Designing a minibinder for a halobacterial universal stress protein

The target is a universal stress protein from Halobacteria, or possibly one domain of it. The site considered here spans helices, loops and a beta strand.

Target sequence: MYENILIATDGSEKSEESVSEGLDLSEPLGVHVHAMYVVETEATYILTVGLGDDKMEEYEEYGEEVVTDVVDRAADRGLDGTGVVRTGNVATEIVEYAENNDMDLIVMGKQGRGAINKYIGSTAEKVARMSDVPVTIVGAGAK

Starting minibinder, 65 residues: RRRRRLRRLLRRWRRRFLVIERTYKTEAEAKKAAEKLKKDAEVYIGDQDKNGNYTLYIGRPRKKQ

Backbone model:
């Protein structure tokens, strides 16, 4: 029985299909939707060296907007929702959250921000390999 | 006991609020963030978890009913 589903998103247009499919799957099941955004510290740190706390806070606020949109869309469908903003390694944070909070399924996009090929991106690959929780990877044109 | 009280609090919050979680490596960081956010939201700092992190729970009023 499904009770909790994690939808991981980076807020990009490429991830919108995975969010939409995750919500479509969640709605008939009546699950609690957890929407997750990870501020990737290694890439962000390299790009923002010397910018300080204000820049990190900006990314956290963006992440909150991203997950709030998903949670609002879940609420429109009659589902409970929680927004989750994490900072760290994207794959690690997704897997740790899912395992520590009893997620029944992880839904995520095949490719992340900046992906330019047809193969599964490194984050989705790592999550699928690391996770004991089932992972659904949504690709382009799934519907 | 504290986990059960947190669970009850979050159940009540989810009925009236959008619930957001943020995780910090130190209590000081969680407190700093909570101080900035409490002007516009309900905030609660969880106990240190098994990974040494602190979860900040943020309850924001829903814009739509």
């Amino acid at each position: 029985m499904y009770e909790n589903i994690l939808i991981a998103t980076d807020g990009s247009e490429k991830s919108e299909e995975s969010v939409s499919e995750g919500l479509d799957l969640s709605e008939p099941l009546g699950v609690h939707v957890h929407a997750m955004y990870v501020v990737e510290t290694e890439a962000t740190y390299i790009l923002t060296v010397g910018l300080g706390d204000d820049k990190m806070e900006e990314y956290e606020e963006y992440g909150e907007e991203v997950v709030t949109d998903v949670v609002d869309r879940a609420a429109d469908r009659g589902l409970d929702g929680t927004g989750v903003v994490r900072t760290g390694n994207v794959a690690t944070e997704i897997v740790e959250y899912a395992e520590n909070n009893d997620m029944d399924l992880i839904v995520m996009g095949k490719q992340g921000r900046g992906a330019i090929n047809k193969y599964i991106g490194s984050t989705a690959e790592k999550v699928a390999r690391m996770s004991d929780v089932p992972v659904t990877i949504v690709g382009a044109g799934a519907k | 006991r504290r986990r059960r009280r947190l669970r009850r609090l979050l159940r009540r919050w989810r009925r009236r609020f959008l619930v957001i979680e943020r995780t910090y490596k130190t209590e000081a960081e969680a407190k700093k963030a909570a101080e900035k956010l409490k002007k516009d939201a309900e905030v609660y700092i969880g106990d240190q978890d098994k990974n040494g992190n602190y979860t900040l729970y943020i309850g924001r009023p829903r814009k739509k009913q």

The target's site includes a strand from T82 to R86, a loop from G78 to D80, and helical residues between E57 and D76, along with E96 and N100. All structures and binding changes here are computed, not measured, and reflect a model's assessment of each variant's interface.

Each round makes one or more swaps in the template, the best binder so far. The first template is the starting design, which has no reliable predicted placement on the target.

Problem: Round 1 makes R14N in a binder loop, V19Y and R22Y in its first strand, and R60K in its third. What happens?

Solution: The swaps are predicted to diminish binding. Neither design docks convincingly, so contacts cannot explain the difference. The template stays.

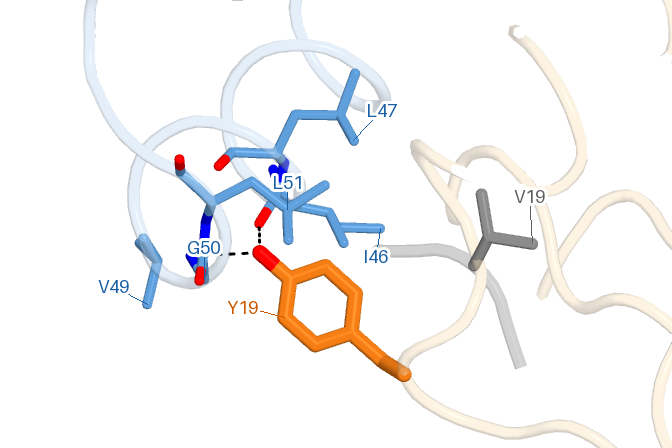
V19Y near target I46, L47 and V49, with the old binder overlaid on the new pose, the old side chain gray, the new one orange and target residues blue. Throughout, dashed lines are the polar contacts of just the one model drawn; the text goes by what most predictions agree on, which may be fewer bonds.

Problem: Round 2 tries E21T alone in the first strand. How does threonine compare with glutamate?

Solution: It is predicted to boost binding greatly. The binder now takes a definite position, with T21 forming backbone hydrogen bonds to target G83 and V85, as paired beta strands do. Threonine suits strands, and removing a negative charge may also help against this acidic target. E21T enters the template.

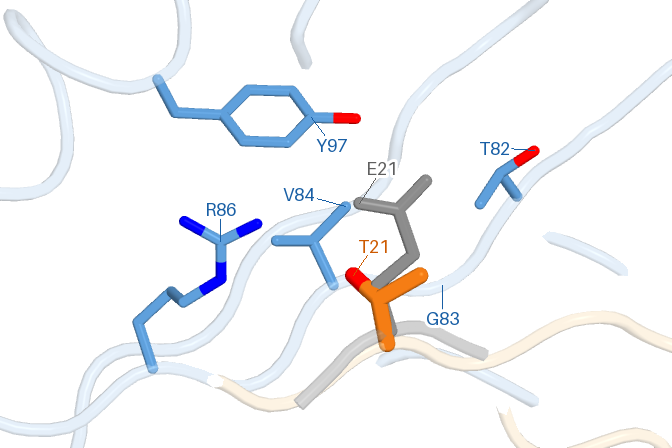
E21T beside target T82, G83, V84 and R86.

Problem: What follows from R22L and R60T, in the first and third strands, in round 3?

Solution: Predicted binding diminishes sharply. In the template, R22 forms salt bridges with target E60 and E64, and R60 forms one with that same E64. The variant has no dependable placement, plausibly because neutral side chains cannot pair with those acids. Both swaps are dropped.

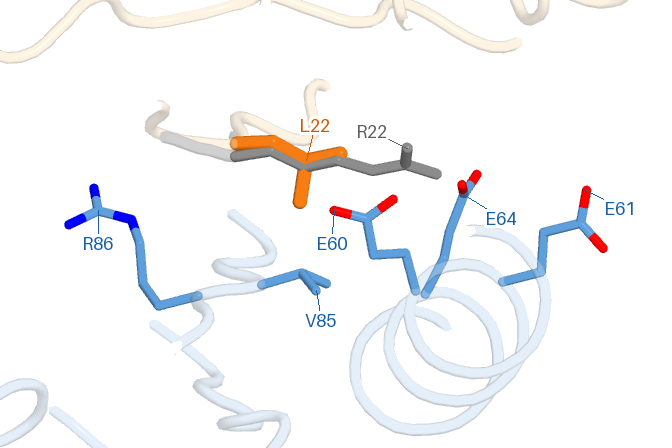
R22L overlaid on the template's pose, near target E60, E64 and V85.

Problem: Round 4 rewrites the first strand with L18N, T21L, R22N and T23Q. How does it fare?

Solution: The set is predicted to diminish binding greatly, and is discarded. Binder L18 had rested against target V71 and binder T23 against target R86, flanking the backbone bonds and salt bridges at positions 21 and 22. No clear docking survives, and no single swap can be blamed.

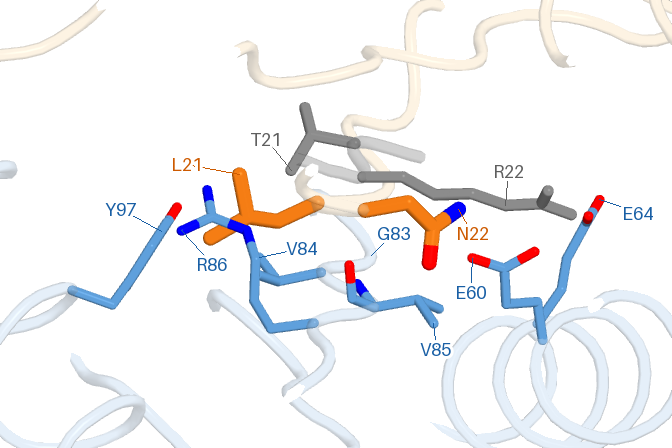
T21L and R22N overlaid on the template's pose, near target E60, E64, G83 and V85.

Problem: Round 5 combines first-strand L18Y and V19M with K32H in the second helix and R60K in the third strand. What is the effect?

Solution: Modelled binding diminishes steeply, so the template holds. Binder L18 and V19 had touched target V71 and T82, while binder K32 and R60 paired with target D53 and E64. The placement becomes uncertain, perhaps through crowding along the strand or weaker charge pairing.

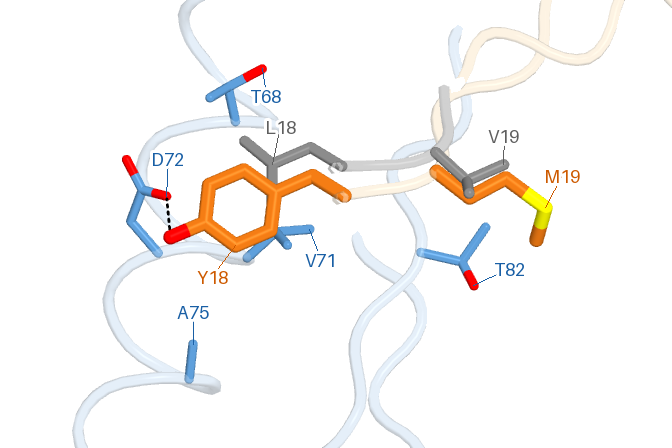
L18Y and V19M with target T68, V71, D72 and T82.

Problem: What do I20V in the first strand and L37Y in the second helix do in round 6?

Solution: They are predicted to boost binding, and both are kept. The smaller V20 lies against target V67 and G83, where isoleucine met E64 and G83. Binder L37 had no lasting contact, but tyrosine reaches target E64 and hydrogen-bonds to it. Elsewhere, binder L18 gains contact with target T68 and D72, while the salt bridge to target D53 disappears. This round cannot apportion the credit.

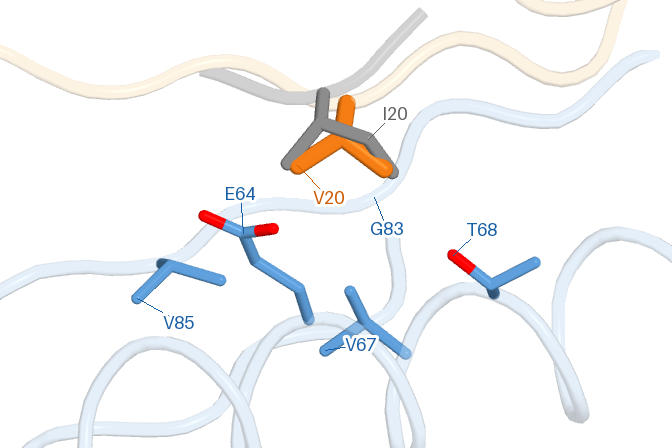
I20V among target E64, V67, T68 and G83.

Problem: Round 7 makes R60Y in the third strand. What does an aromatic ring do here?

Solution: The swap is predicted to diminish binding, and is left behind. Both side chains only graze target E64, so the local contacts explain little. Losing a positive charge near an acidic helix may matter.

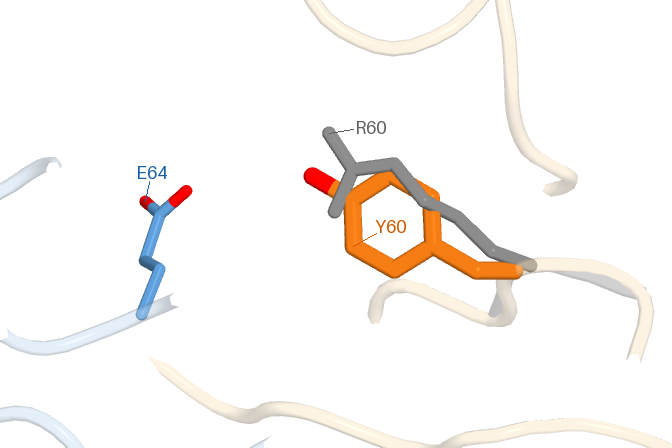
R60Y beside target E64.

Problem: Round 8 joins first-strand R22H to the loop swaps K50R, R62L and K64L. What results?

Solution: Expected binding is greatly diminished, and the template stands. Binder K50 had hydrogen-bonded to target N100, and binder R62 and K64 had formed salt bridges with target D72 and D76. Removing those two charges along with binder R22 probably explains why the variant finds no settled position.

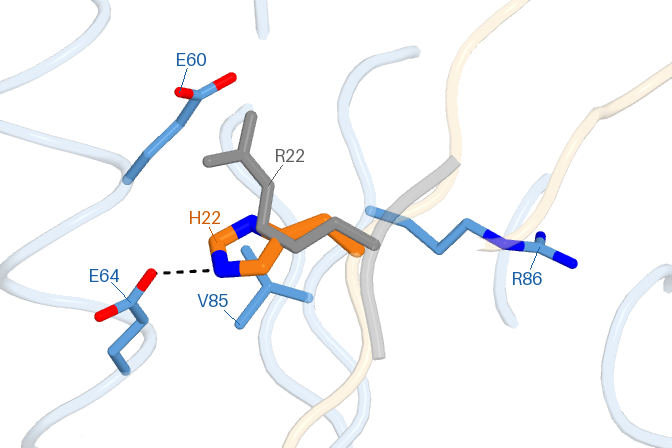
R22H near target E60, E64, V85 and R86.

Problem: Round 9 tries T21I in the first strand. How does isoleucine compare with threonine?

Solution: This one swap is predicted to diminish binding severely. Besides pairing with the target's backbone, T21 hydrogen-bonds to target R86. Isoleucine also suits strands, yet gives no reliable docking, which suggests that threonine's hydroxyl or smaller size matters. The template keeps T21.

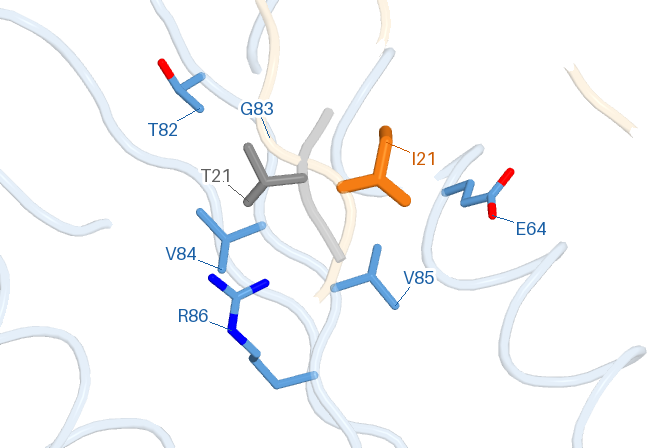
T21I overlaid on the template's pose, beside target G83, V85 and R86.

Problem: How does round 10 turn out, with V19T and R22K in the first strand and R62V and K64T in the terminal loop?

Solution: Binding diminishes greatly in the prediction, with no trustworthy placement, and nothing is kept. Valine and threonine cannot replace the loop's salt bridges to target D72 and D76. Lysine preserves the charge at binder position 22, but may span target E60 and E64 less well than arginine.

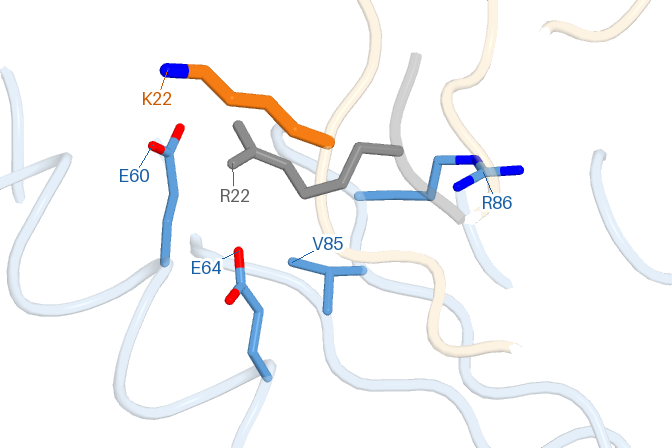
R22K overlaid on the template's pose, near target E60 and E64.

Problem: Round 11 brings Y37R in the second helix and N51Y, R62K and K64M in loops. Where does that leave binding?

Solution: The combination is predicted to diminish it strongly. Binder R37 forms a salt bridge with target E64, and binder Y51 lies against target E96 and N100. However, binder K62 holds no steady contact and M64 merely brushes target D76. The lost loop salt bridges seem to outweigh the gains, and the template is unchanged.

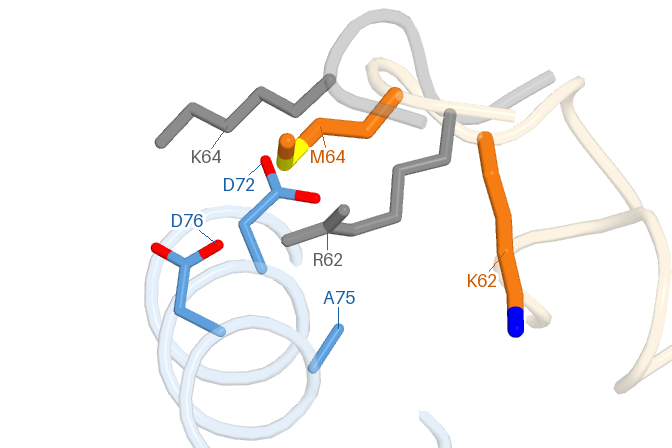
R62K and K64M with target D72, A75 and D76.

Problem: Round 12 pairs T23S in the first strand with R60Y in the third. What comes of it?

Solution: Predicted binding diminishes, and the pair is set aside. Serine touches target R86 as threonine did, and binder Y60 now hydrogen-bonds to target E64. Meanwhile, binder V20 loses contact with target V67, and hydrogen bonds to target N100 and D72 disappear.

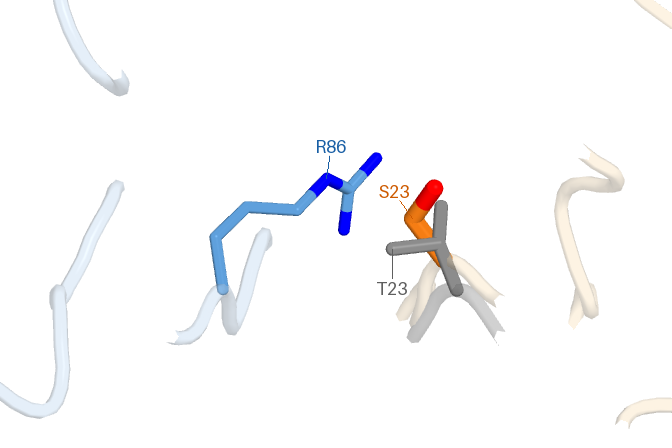
T23S beside target R86.

Problem: What does T23S do by itself in round 13?

Solution: It is predicted to leave binding about the same. Contact with target R86 persists, so threonine's methyl group appears dispensable, and R60Y is the likelier cause of the previous loss. The template retains T23.

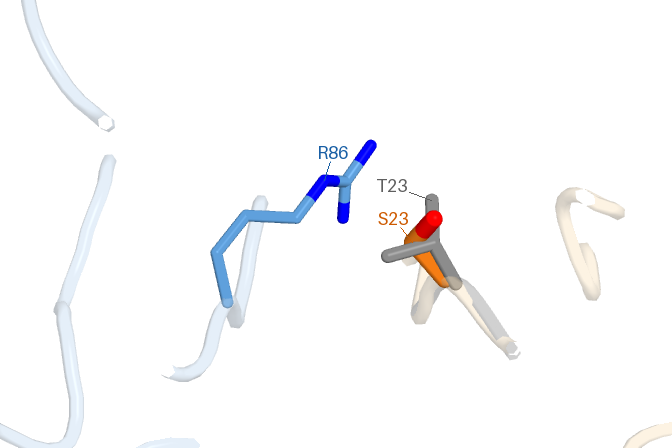
T23S with target R86.

Problem: Round 14 combines first-strand L18A and T23S with E27K in the second helix and G59A in the third strand. What changes?

Solution: Together they are predicted to boost binding, and all enter the template. Binder A18 only skims target T68, V71 and D72, where leucine sat closely. Binder S23 still meets target R86, while K27 and A59 make no steady contact with the target. Binder R15 gains contact with target G78, but the contacts hardly explain the improvement. A more positive charge or a stiffer third strand might contribute.

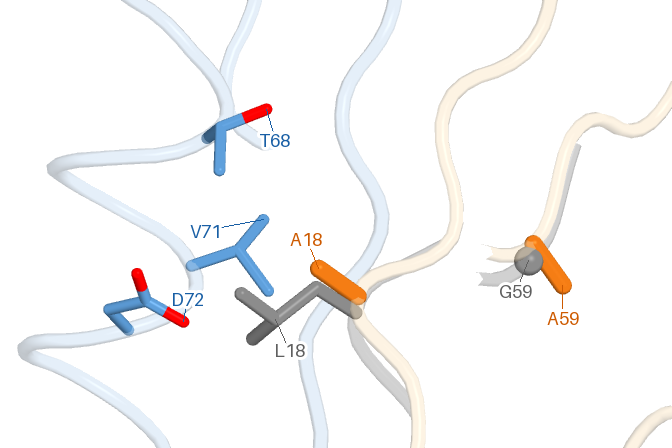
L18A and G59A with target T68, V71 and D72.

Problem: Round 15 makes Y37L in the second helix. What happens when leucine returns?

Solution: Modelled binding is essentially unchanged, and Y37 stays. Position 37 loses its hold on target E64, while binder V20 picks up target E64 and V85. The tyrosine thus looks optional in this template, hinting that I20V mattered more in round 6.

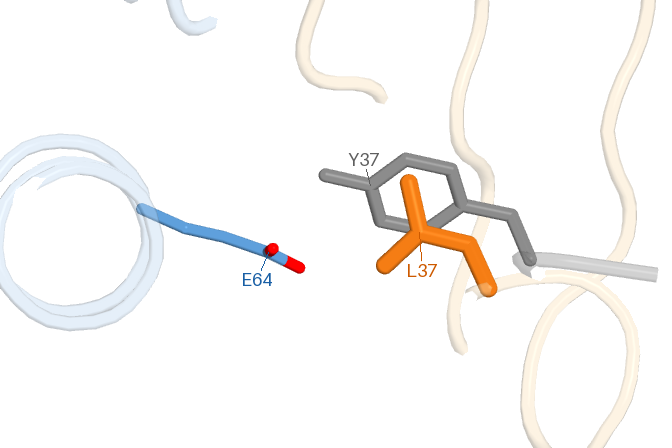
Y37L beside target E64.

Problem: How do V19A in the first strand and K36E in the second helix fare in round 16?

Solution: They are predicted to diminish binding, and neither is kept. Alanine preserves valine's backbone bond to target G83, but glutamate loses lysine's salt bridge to target E57. Charge repulsion is a plausible cause, although alanine's weaker preference for strands could contribute.

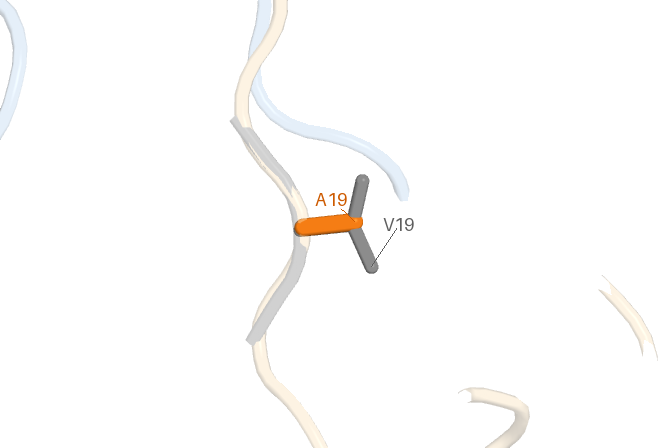
V19A, with no target residue close enough to be drawn.

Problem: Round 17 puts V19H in the first strand and Y37G in the second helix. What is the result?

Solution: Computed binding diminishes sharply, so the template remains. Histidine keeps the backbone bond to target G83 and adds a hydrogen bond to target T82, while glycine gives up target E64. Since leucine lost that contact harmlessly, glycine may be destabilizing the helix, or histidine may suit the strand poorly.

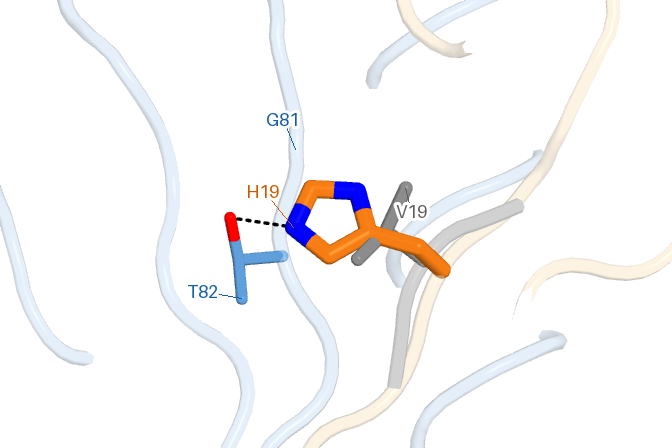
V19H near target G81 and T82.

Problem: Round 18 makes V19E and R60V in strands and K50R and R62D in loops. How does binding respond?

Solution: The swaps are predicted to diminish it greatly, and are rejected. Binder R62 had paired with target D72 and D76, which aspartate would probably repel. Binder K50 and R60 had made only glancing contacts, while V19E adds more negative charge on the pairing strand. No credible placement remains.

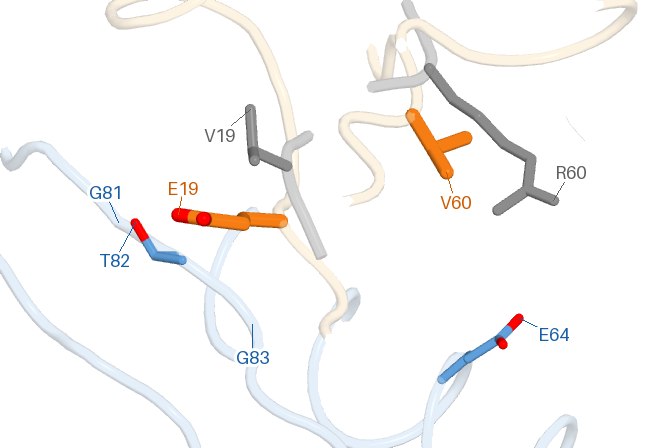
V19E and R60V overlaid on the template's pose, near target E64, T82 and G83.

The best design is the template from round 14, carrying L18A, I20V, E21T, T23S, E27K, L37Y and G59A. It has a confidently modelled interface and is predicted to bind far better than the start.

Final sequence: RRRRRLRRLLRRWRRRFAVVTRSYKTKAEAKKAAEKYKKDAEVYIGDQDKNGNYTLYIARPRKKQ

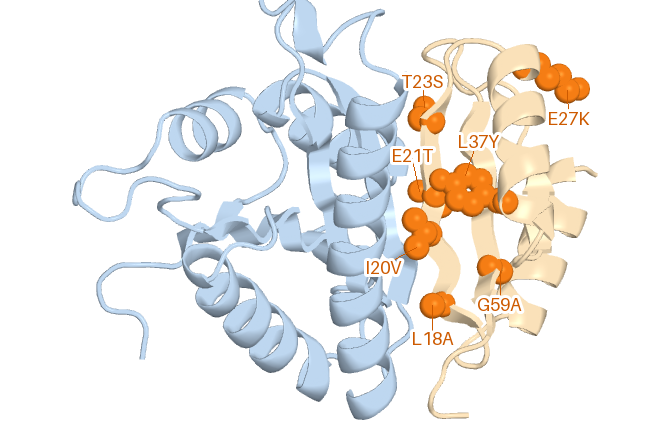
The final complex, with the target pale blue, the binder pale orange and side chains that differ from the start as orange spheres.

The predictions favor a binder strand whose positions 19 and 21 pair with the target's backbone at G83 and V85. Position 21 does best with small, polar threonine, which also hydrogen-bonds to target R86. Beside it, a compact hydrophobic V20 fits against target V67, and either serine or threonine serves at position 23.

Around that strand, the predictions favor positive side chains facing the target's acids: binder R22 with target E60 and E64, binder K36 with target E57, binder R14 and R15 with target D80, and binder R62 and K64 with the target's D72 and D76 patch. They disfavor glutamate or isoleucine at binder position 21 and tyrosine at 60. Judging from combined swaps only, they also favor keeping V19, avoiding glycine at 37, and not trading the arginines at 22 and 62, even for lysine.